# Designing a helical minibinder against an Oxalobacter protein

A phenylalanine sits on a helix of the target, among leucines, glutamates, a glutamine and a threonine. That helix, together with nearby loops and strands, formed the binding site considered here. The target was an Xcc1710-like domain-containing protein from Oxalobacter, and the sequence shown may be just one domain of it.

Target sequence: MNIEPENTGASQTVTAVTDETITINGTGYTHSLIVMPDMLPVLWPIHSFDELTLPDLIELEQYKPDIIVLGTGRKTRFLRQEETFLLLEKGILIECMNNRAACGAYNLIVAEDRHALLALIMEEMEEIKQ

Starting minibinder, 71 residues: SEEVERFRKLFEKLYKLAEKRGTVDLLIQGLFQLKRFYVEKKDEMSPEEKEAYEELIDEADELLEEFIRRR

The predicted pose of the binder on its target:
């Protein structure tokens, strides 16, 4: 049966996650990305949580997700409450958590046949300044 | 206050969006965030502001219950 007409042959799920690499259906990625069950991962040109803006998040609505799971990197970080309320005013539902939690949540939501969008921030690990 | 009225208008909008989408998720998330905001800020509020926010939360709870009841 050949019913995957777009850019994926199988539902896209997270199969591994590290601080440097996210593996989607066996393929590793080292940059920030957008993951949805019905299409191959898309490069997301966001390089840190601190550079994220409301327009960046509003743009994700183009994919019409039921929920956006925002992976904020190694640690869970949250949008300011003002930002969350503005997104809610536009009907945009976002859950923020660290990348490991975000990947797990995404997989669970997809397993329940809900249209989740996983937005993962992979901050560049140039070197550790310790 | 002006901020309480802004939240009231938000919940009216969230109710309409939830109806359009056929899901309660926006109302639940909005109510959760409003309750969290209140808990985090109530120590900085006057008694009058606290009462206004508590009334707003009760109104938002009623909207959620009405949405569920109509589904």
């Amino acid at each position: 049966m050949n019913i995957e007409p777009e850019n994926t042959g199988a539902s896209q799920t997270v199969t591994a996650v590290t601080d440097e690499t996210i593996t989607i259906n066996g393929t590793g990625y080292t940059h920030s990305l957008i993951v949805m069950p019905d299409m191959l991962p898309v490069l997301w040109p966001i390089h840190s949580f601190d550079e994220l803006t409301l327009p960046d998040l509003i743009e994700l609505e183009q994919y019409k997700p039921d929920i956006i799971v925002l992976g904020t990197g190694r640690k869970t970080r949250f949008l300011r409450q003002e930002e969350t309320f503005l997104l809610l005013e536009k009907g945009i539902l976002i859950e923020c958590m660290n990348n490991r939690a975000a990947c797990g949540a995404y997989n669970l939501i997809v397993a329940e046949d809900r249209h989740a969008l996983l937005a993962l921030i992979m901050e560049e690990m140039e070197e550790i300044k310790q | 206050s002006e901020e309480v009225e802004r939240f009231r208008k938000l919940f009216e909008k969230l109710y309409k969006l939830a109806e359009k989408r056929g899901t309660v998720d926006l109302l639940i998330q909005g109510l959760f965030q409003l309750k969290r905001f209140y808990v985090e800020k109530k120590d900085e509020m006057s008694p009058e502001e606290k009462e206004a926010y508590e009334e707003l939360i009760d109104e938002a709870d009623e909207l959620l219950e009405e949405f569920i009841r109509r589904r």

All structures and binding outcomes were predicted by computer, and none was measured experimentally.

The starting binder used its first two helices. Helix 1 lay against the target's Phe85, Leu88, Glu89 and Gly91, and formed a salt bridge to its Glu61. Helix 2 ran from the target's Arg114 and Leu93 across to its Gln81. Each round mutated the best design so far, called the reference, and was compared with it. Mutations always refer to the binder.

## Contacts along the binder's first two helices

Round 1 changed Phe7 to Asp, and the modelled interaction got weaker. In the reference, this helix 1 ring packed against the target's Phe85, whereas the variant could not be placed on the target with confidence. Aspartate is short, charged and costly to remove from water, which probably made it a poor partner for an aromatic surface.

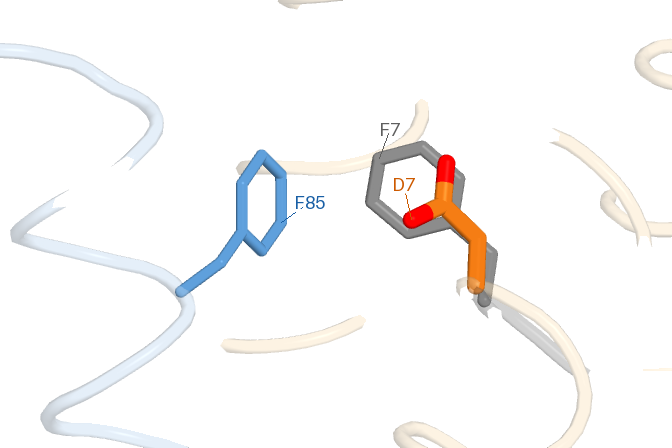
Phe7 to Asp beside the target's Phe85, overlaid on the reference pose, with the old side chain gray, the new one orange and target residues blue. Here and below, any dashes link polar atoms that lie close in one sampled model; some don't hold up in repeat predictions, and the text doesn't count them.

In round 2, Leu26 to Asp decreased predicted affinity. The leucine, on helix 2, had rested on the target's Gly91 and Leu93, and no reliable binding pose emerged without it. Neither target residue offers a positive charge, so a carboxylate there would presumably give up nonpolar packing for little in return.

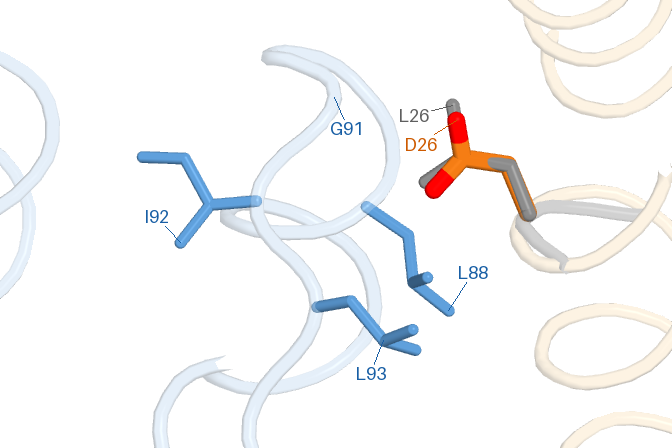
Leu26 to Asp on the reference pose, with the target's Leu88, Gly91, Ile92 and Leu93.

Round 3 combined Phe7 to Ile with Leu34 to Tyr, and the pair was predicted to be damaging. Both positions faced the target's Phe85, although Leu34, on helix 2, only grazed it. The variant's placement was uncertain. Isoleucine keeps the nonpolar character of phenylalanine but lacks its flat face, while tyrosine needs more room than leucine. Either could have been responsible.

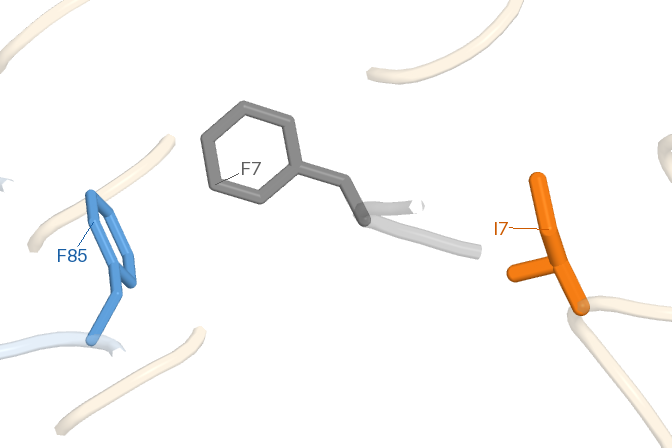
Phe7 to Ile near the target's Phe85, superimposed on the reference pose.

With Leu17 to Tyr and Asp25 to Val in round 4, the modelled interaction weakened. Leu17, on helix 1, had lightly brushed the target from Leu88 to Gly91, and Asp25, on helix 2, had formed a salt bridge with its Arg114. Valine cannot make that charge pair, but with two mutations and no dependable pose, the cause stayed open.

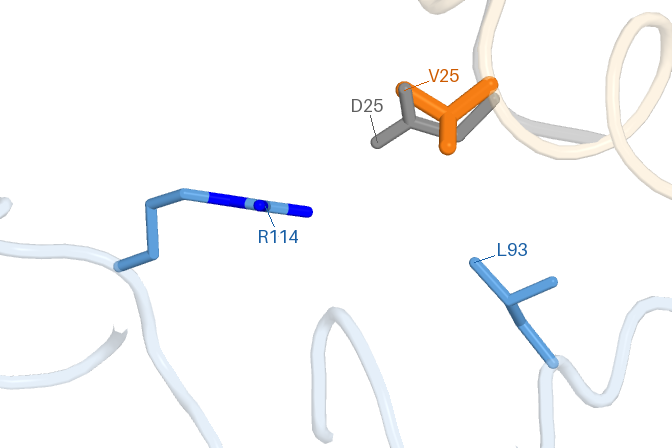
Asp25 to Val on the reference pose, next to the target's Leu93 and Arg114.

Round 5 introduced Leu14 to Ser and Gln33 to Lys, and predicted affinity fell. In the reference, Leu14 on helix 1 covered the target's Leu88, while Gln33 on helix 2 lay against its Thr84 and Phe85. The new complex was poorly defined. Shrinking a nonpolar side chain and putting a charge beside an aromatic ring were both plausible costs.

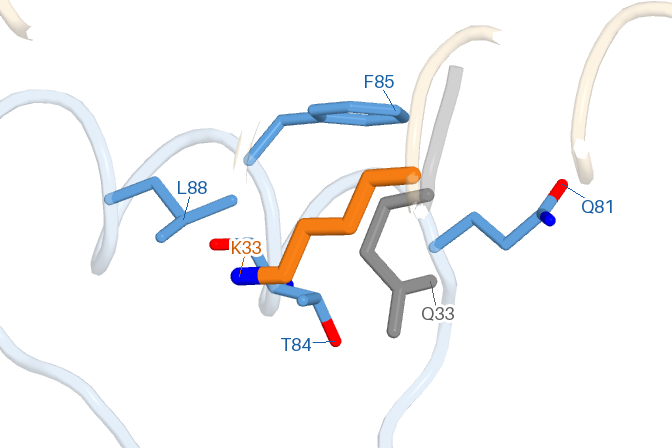
Gln33 to Lys overlaid on the reference pose, among the target's Gln81, Thr84, Phe85 and Leu88.

Leu10 to Gln and Leu26 to Trp, paired in round 6, were predicted to be damaging. Leu10, on helix 1, had packed against the target's Phe85 and Glu89, and Leu26 against its Gly91 and Leu93. No trustworthy pose was found. Glutamine may have been too polar or tryptophan too bulky, and the pairing did not distinguish these possibilities.

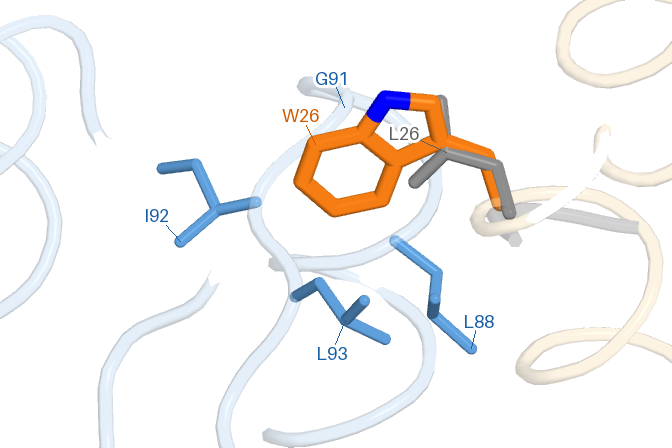
Leu26 to Trp on the reference pose, facing the target's Leu88, Gly91, Ile92 and Leu93.

Round 7 made the change Phe7 to Tyr, which lowered predicted affinity. A confident pose, with its packing on the target's Phe85, was lost even though the ring remained. Tyrosine differs only by a hydroxyl, so the position may have lacked the space or the hydrogen-bonding partner that this group needs.

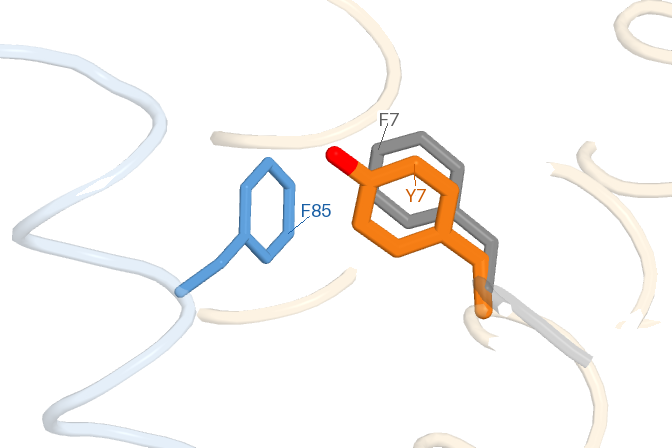
Phe7 to Tyr, shown with the target's Phe85.

## Around the target's Gly91 loop

In round 8, Arg21 became Asn, and the modelled interaction got weaker. From helix 1, the arginine had formed a salt bridge with the target's Glu61, packed against its Gly91 and hydrogen-bonded to that glycine's backbone. The variant had no well-defined pose. Asparagine can form hydrogen bonds, but it probably lacked the reach and charge to stand in.

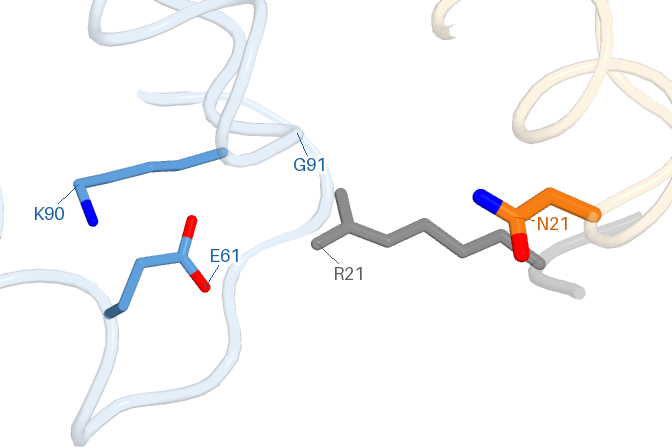
Arg21 to Asn, with the target's Glu61, Lys90 and Gly91.

Round 9 tried Arg21 to Phe, a mutation predicted to be damaging. Again the binder could not be positioned reliably. Phenylalanine offers bulk, but its ring can neither pair with the target's Glu61 nor donate a conventional hydrogen bond to the Gly91 backbone. The two replacements together suggested that this reference benefited from a long, positive side chain here.

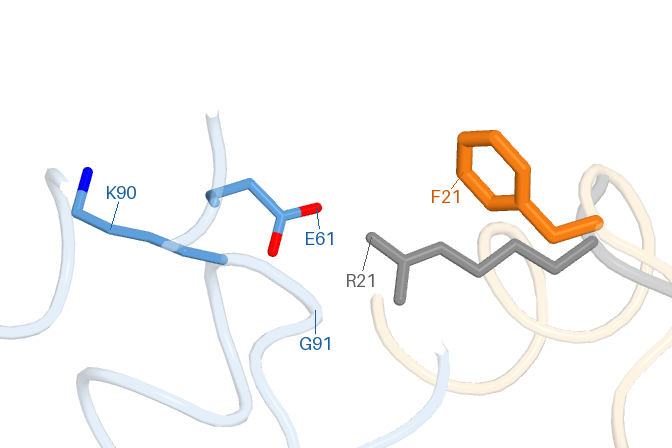
Arg21 to Phe superimposed on the reference pose, near the target's Glu61, Lys90 and Gly91.

Round 10 changed Leu26 to Tyr, and predicted affinity increased. Tyrosine kept the packing on the target's Gly91 and Leu93 and added a hydrogen bond to the Gly91 backbone. Elsewhere, the binder's Leu17 settled against Gly91 and its Asp25 against Leu93. Glycine leaves its backbone accessible, which may suit a residue that provides both a packing surface and a polar tip, a combination aspartate had lacked. This design became the reference.

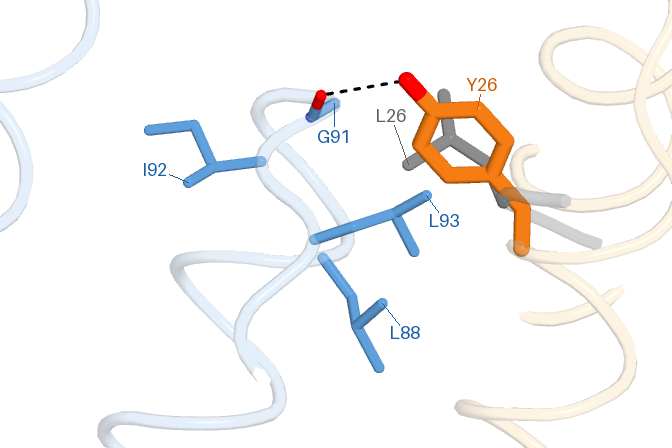
Leu26 to Tyr, alongside the target's Leu88, Gly91, Ile92 and Leu93.

Leu14 to Phe and Gly30 to Ser came together in round 11, and the modelled interaction got much weaker. Leu14 had packed on the target's Leu88, while Gly30, on helix 2, had made only glancing contact with its Phe85 and Leu88. No reliable pose remained. Both mutations added volume near the same target leucine, so crowding was a reasonable guess, though neither could be singled out.

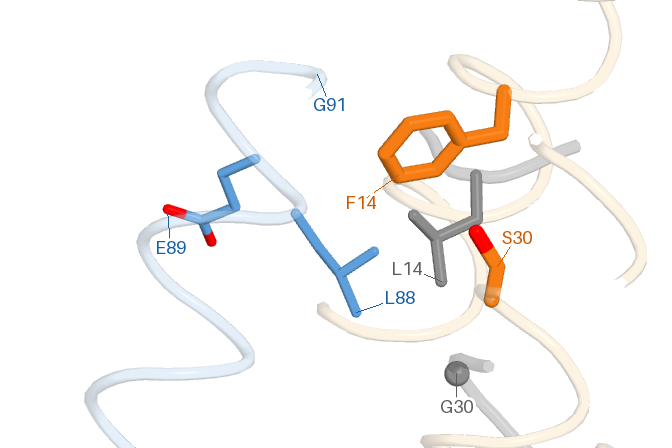
Leu14 to Phe and Gly30 to Ser, with the target's Leu88, Glu89 and Gly91.

In round 12, Leu17 to Lys decreased predicted affinity. The leucine now packed on the target's Gly91, and the lysine variant's position was uncertain. The nearby target residues include both Glu89 and Lys90, so a positive charge had no clear advantage and may have been a poor exchange for compact nonpolar packing.

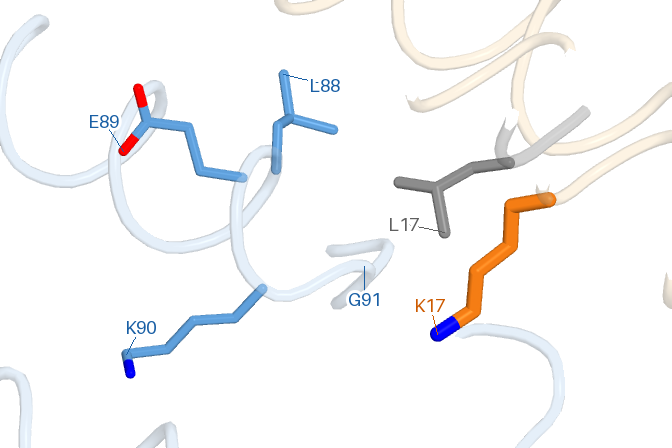
Leu17 to Lys, beside the target's Leu88, Glu89, Lys90 and Gly91.

## Along the target's Phe85 helix

Round 13 changed Gln33 to Phe, which was predicted to be highly advantageous. Glutamine had touched the target's Thr84 and Phe85, and the ring extended that packing to Gln81 and Leu88. These residues lie on neighbouring turns of one helix, forming a surface that a broad nonpolar side chain could plausibly cover better than an amide.

Other contacts shifted too. The binder's Arg6 gained a salt bridge to the target's Glu82 and packing on Phe85, and its Leu10 reached Leu88. Meanwhile, the binder lost the packing of Leu17 on Gly91 and of Asp25 on Leu93, along with Arg21's hydrogen bond to Gly91. Phe33 joined Tyr26 in the reference.

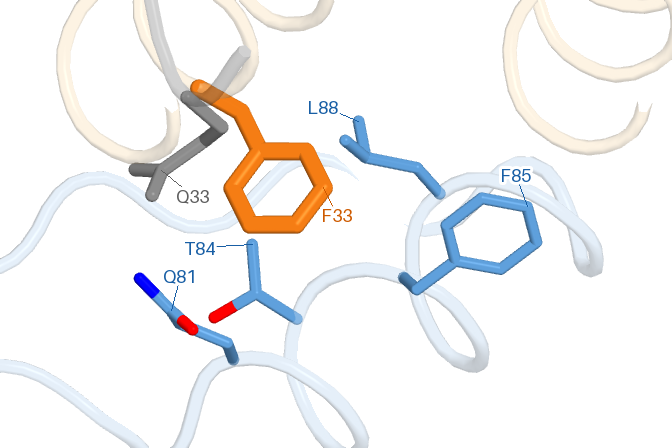
Gln33 to Phe, with the target's Gln81, Thr84, Phe85 and Leu88.

With Leu10 to Tyr in round 14, predicted affinity dropped sharply. The leucine had nestled against the target's Phe85, Leu88 and Glu89, and its replacement left no dependable pose. The same target helix that accepted a ring from position 33 may have had no room for a long, rigid, hydroxyl-bearing one from position 10.

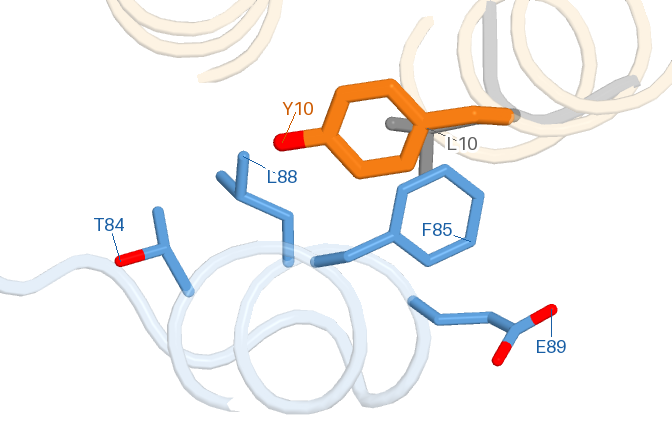
Leu10 to Tyr on the reference pose, among the target's Thr84, Phe85, Leu88 and Glu89.

Round 15 changed Phe7 to Val, and the modelled interaction weakened. Where the ring had packed against the target's Phe85, valine made only marginal contact. Being nonpolar was apparently not enough. Taken with the aspartate and tyrosine results, this suggested that position 7 needed a side chain with phenylalanine's reach and no polar group.

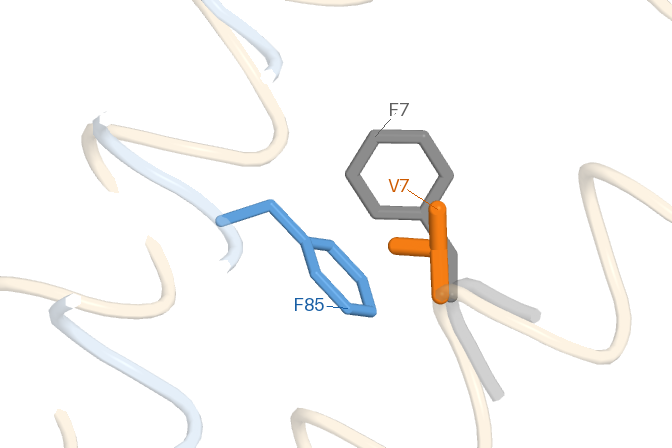
Lys-free close-up of Phe7 to Val beside the target's Phe85.

## The interface rim and the target's strands

Lys20 to Glu, in round 16, was predicted to be tolerated, with essentially no change. Neither side chain at this helix 1 position made a lasting contact with the target, which probably explains why reversing the charge mattered so little. The reference kept its lysine.

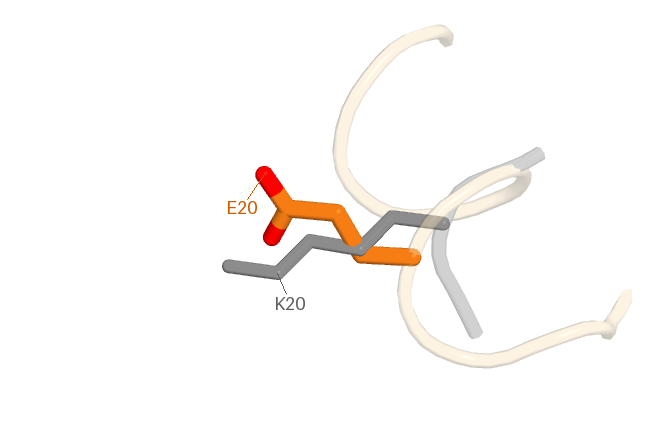
Lys20 to Glu, with no target residue close enough to be drawn.

Round 17 paired Leu14 to Arg with Tyr26 to Arg, and predicted affinity decreased greatly. Leu14 had covered the target's Leu88, while Tyr26 had packed on its Gly91 and Leu93 and hydrogen-bonded to the Gly91 backbone. The variant could not be placed confidently. Both mutations brought charge onto largely nonpolar surfaces, a likely cost, but their shares could not be separated.

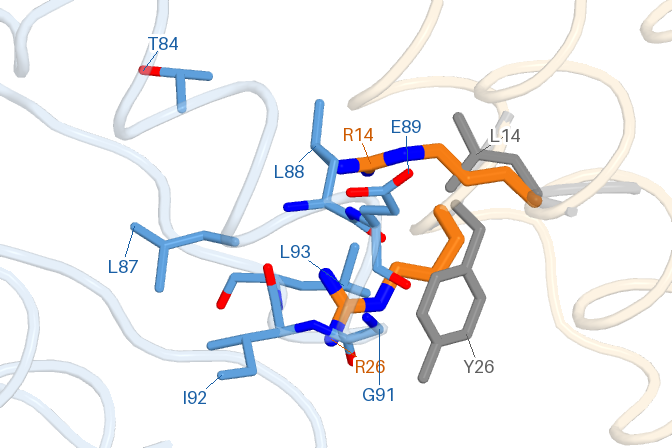
Tyr26 to Arg and Leu14 to Arg overlaid on the reference pose, with target residues including Leu88, Glu89, Gly91 and Leu93.

In round 18, Gln29 to Phe was combined with Asp61 to Ser, and the modelled interaction got stronger. Gln29, on helix 2, had packed on the target's Leu93 and hydrogen-bonded to its Glu95. Phenylalanine gave up that bond but spread across the strand residues Ile67, Leu93, Ile94 and Glu95. The binder's Leu14 also lost its packing on the target's Leu88.

Position 61, on the binder's helix 3, had no steady target contact before or after. The new ring on a mostly hydrophobic patch was therefore the likelier source of the gain, although neither mutation was tested alone. Both were carried into the reference.

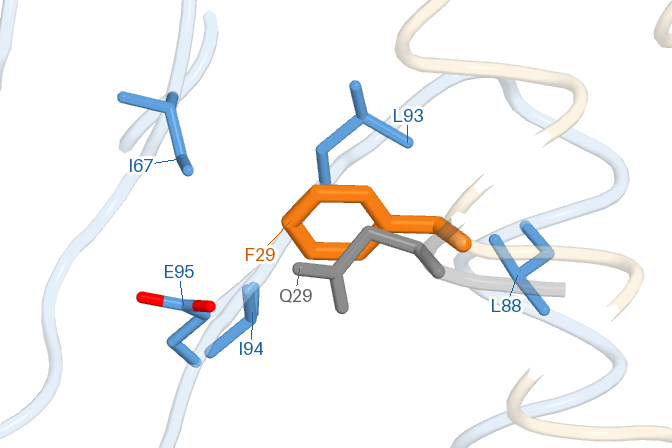
Gln29 to Phe, with the target's Ile67, Leu88, Leu93, Ile94 and Glu95.

Round 19 combined Tyr26 to Arg with Arg36 to Leu, a pair predicted to be severely damaging. Arginine at position 26 hydrogen-bonded to the backbone of the target's Asp66 and Gly91, but lost tyrosine's packing on Gly91 and Leu93. On the same helix, Arg36 had rested on the target's Phe78, with which leucine made no lasting contact. The salt bridge from the binder's Lys13 to the target's Glu89 also disappeared. The new hydrogen bonds apparently could not offset these losses, though neither mutation could be blamed alone.

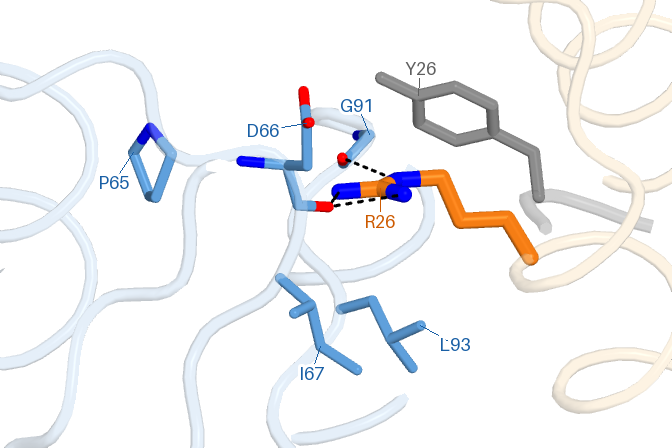
Tyr26 to Arg, near the target's Pro65, Asp66, Ile67, Gly91 and Leu93.

## What the target wants from a binder

The best design was the one from round 18, carrying Leu26 to Tyr, Gln29 to Phe, Gln33 to Phe and Asp61 to Ser. Its interface was modelled with confidence, and its predicted affinity was far higher than that of the starting binder.

Final sequence: SEEVERFRKLFEKLYKLAEKRGTVDYLIFGLFFLKRFYVEKKDEMSPEEKEAYEELIDEASELLEEFIRRR

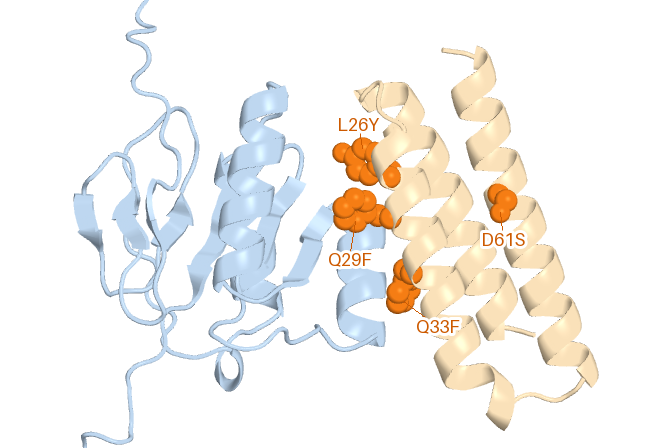
The whole final complex, with the target pale blue, the binder pale orange and side chains that differ from the start as orange spheres.

The predictions favored aromatic side chains along the binder's helix 2. Phe33 covered the target helix from Gln81 to Leu88, and Tyr26 lay on Gly91 and Leu93. Phe29, supported only by a paired mutation, covered the strands around Ile67 and Leu93. Tyr26's backbone hydrogen bond did not persist in the final model, so its packing was the more consistent feature. On helix 1, the predictions favored keeping Phe7 against the target's Phe85, and Leu10 against Phe85, Leu88 and Glu89.

Around this core, the final model placed complementary charges, pairing the binder's Arg6, Lys13 and Asp25 with the target's Glu82, Glu89 and Arg114, respectively. The binder's Arg36 packed on the target's Phe78, while its Phe37 packed on Gln81 and its Glu40 hydrogen-bonded to that glutamine. None of these was tested individually. Leu14, Leu17 and Arg21 made no steady contact in the final model, yet every variant that replaced one of them was predicted to bind more weakly, which argued for leaving them alone.

The predictions disfavored charge at the nonpolar packing positions, a smaller or hydroxyl-bearing side chain at position 7, and tyrosine at position 10. Overall, they favored rings where the target offered room to spread, with charged partners kept around the edge.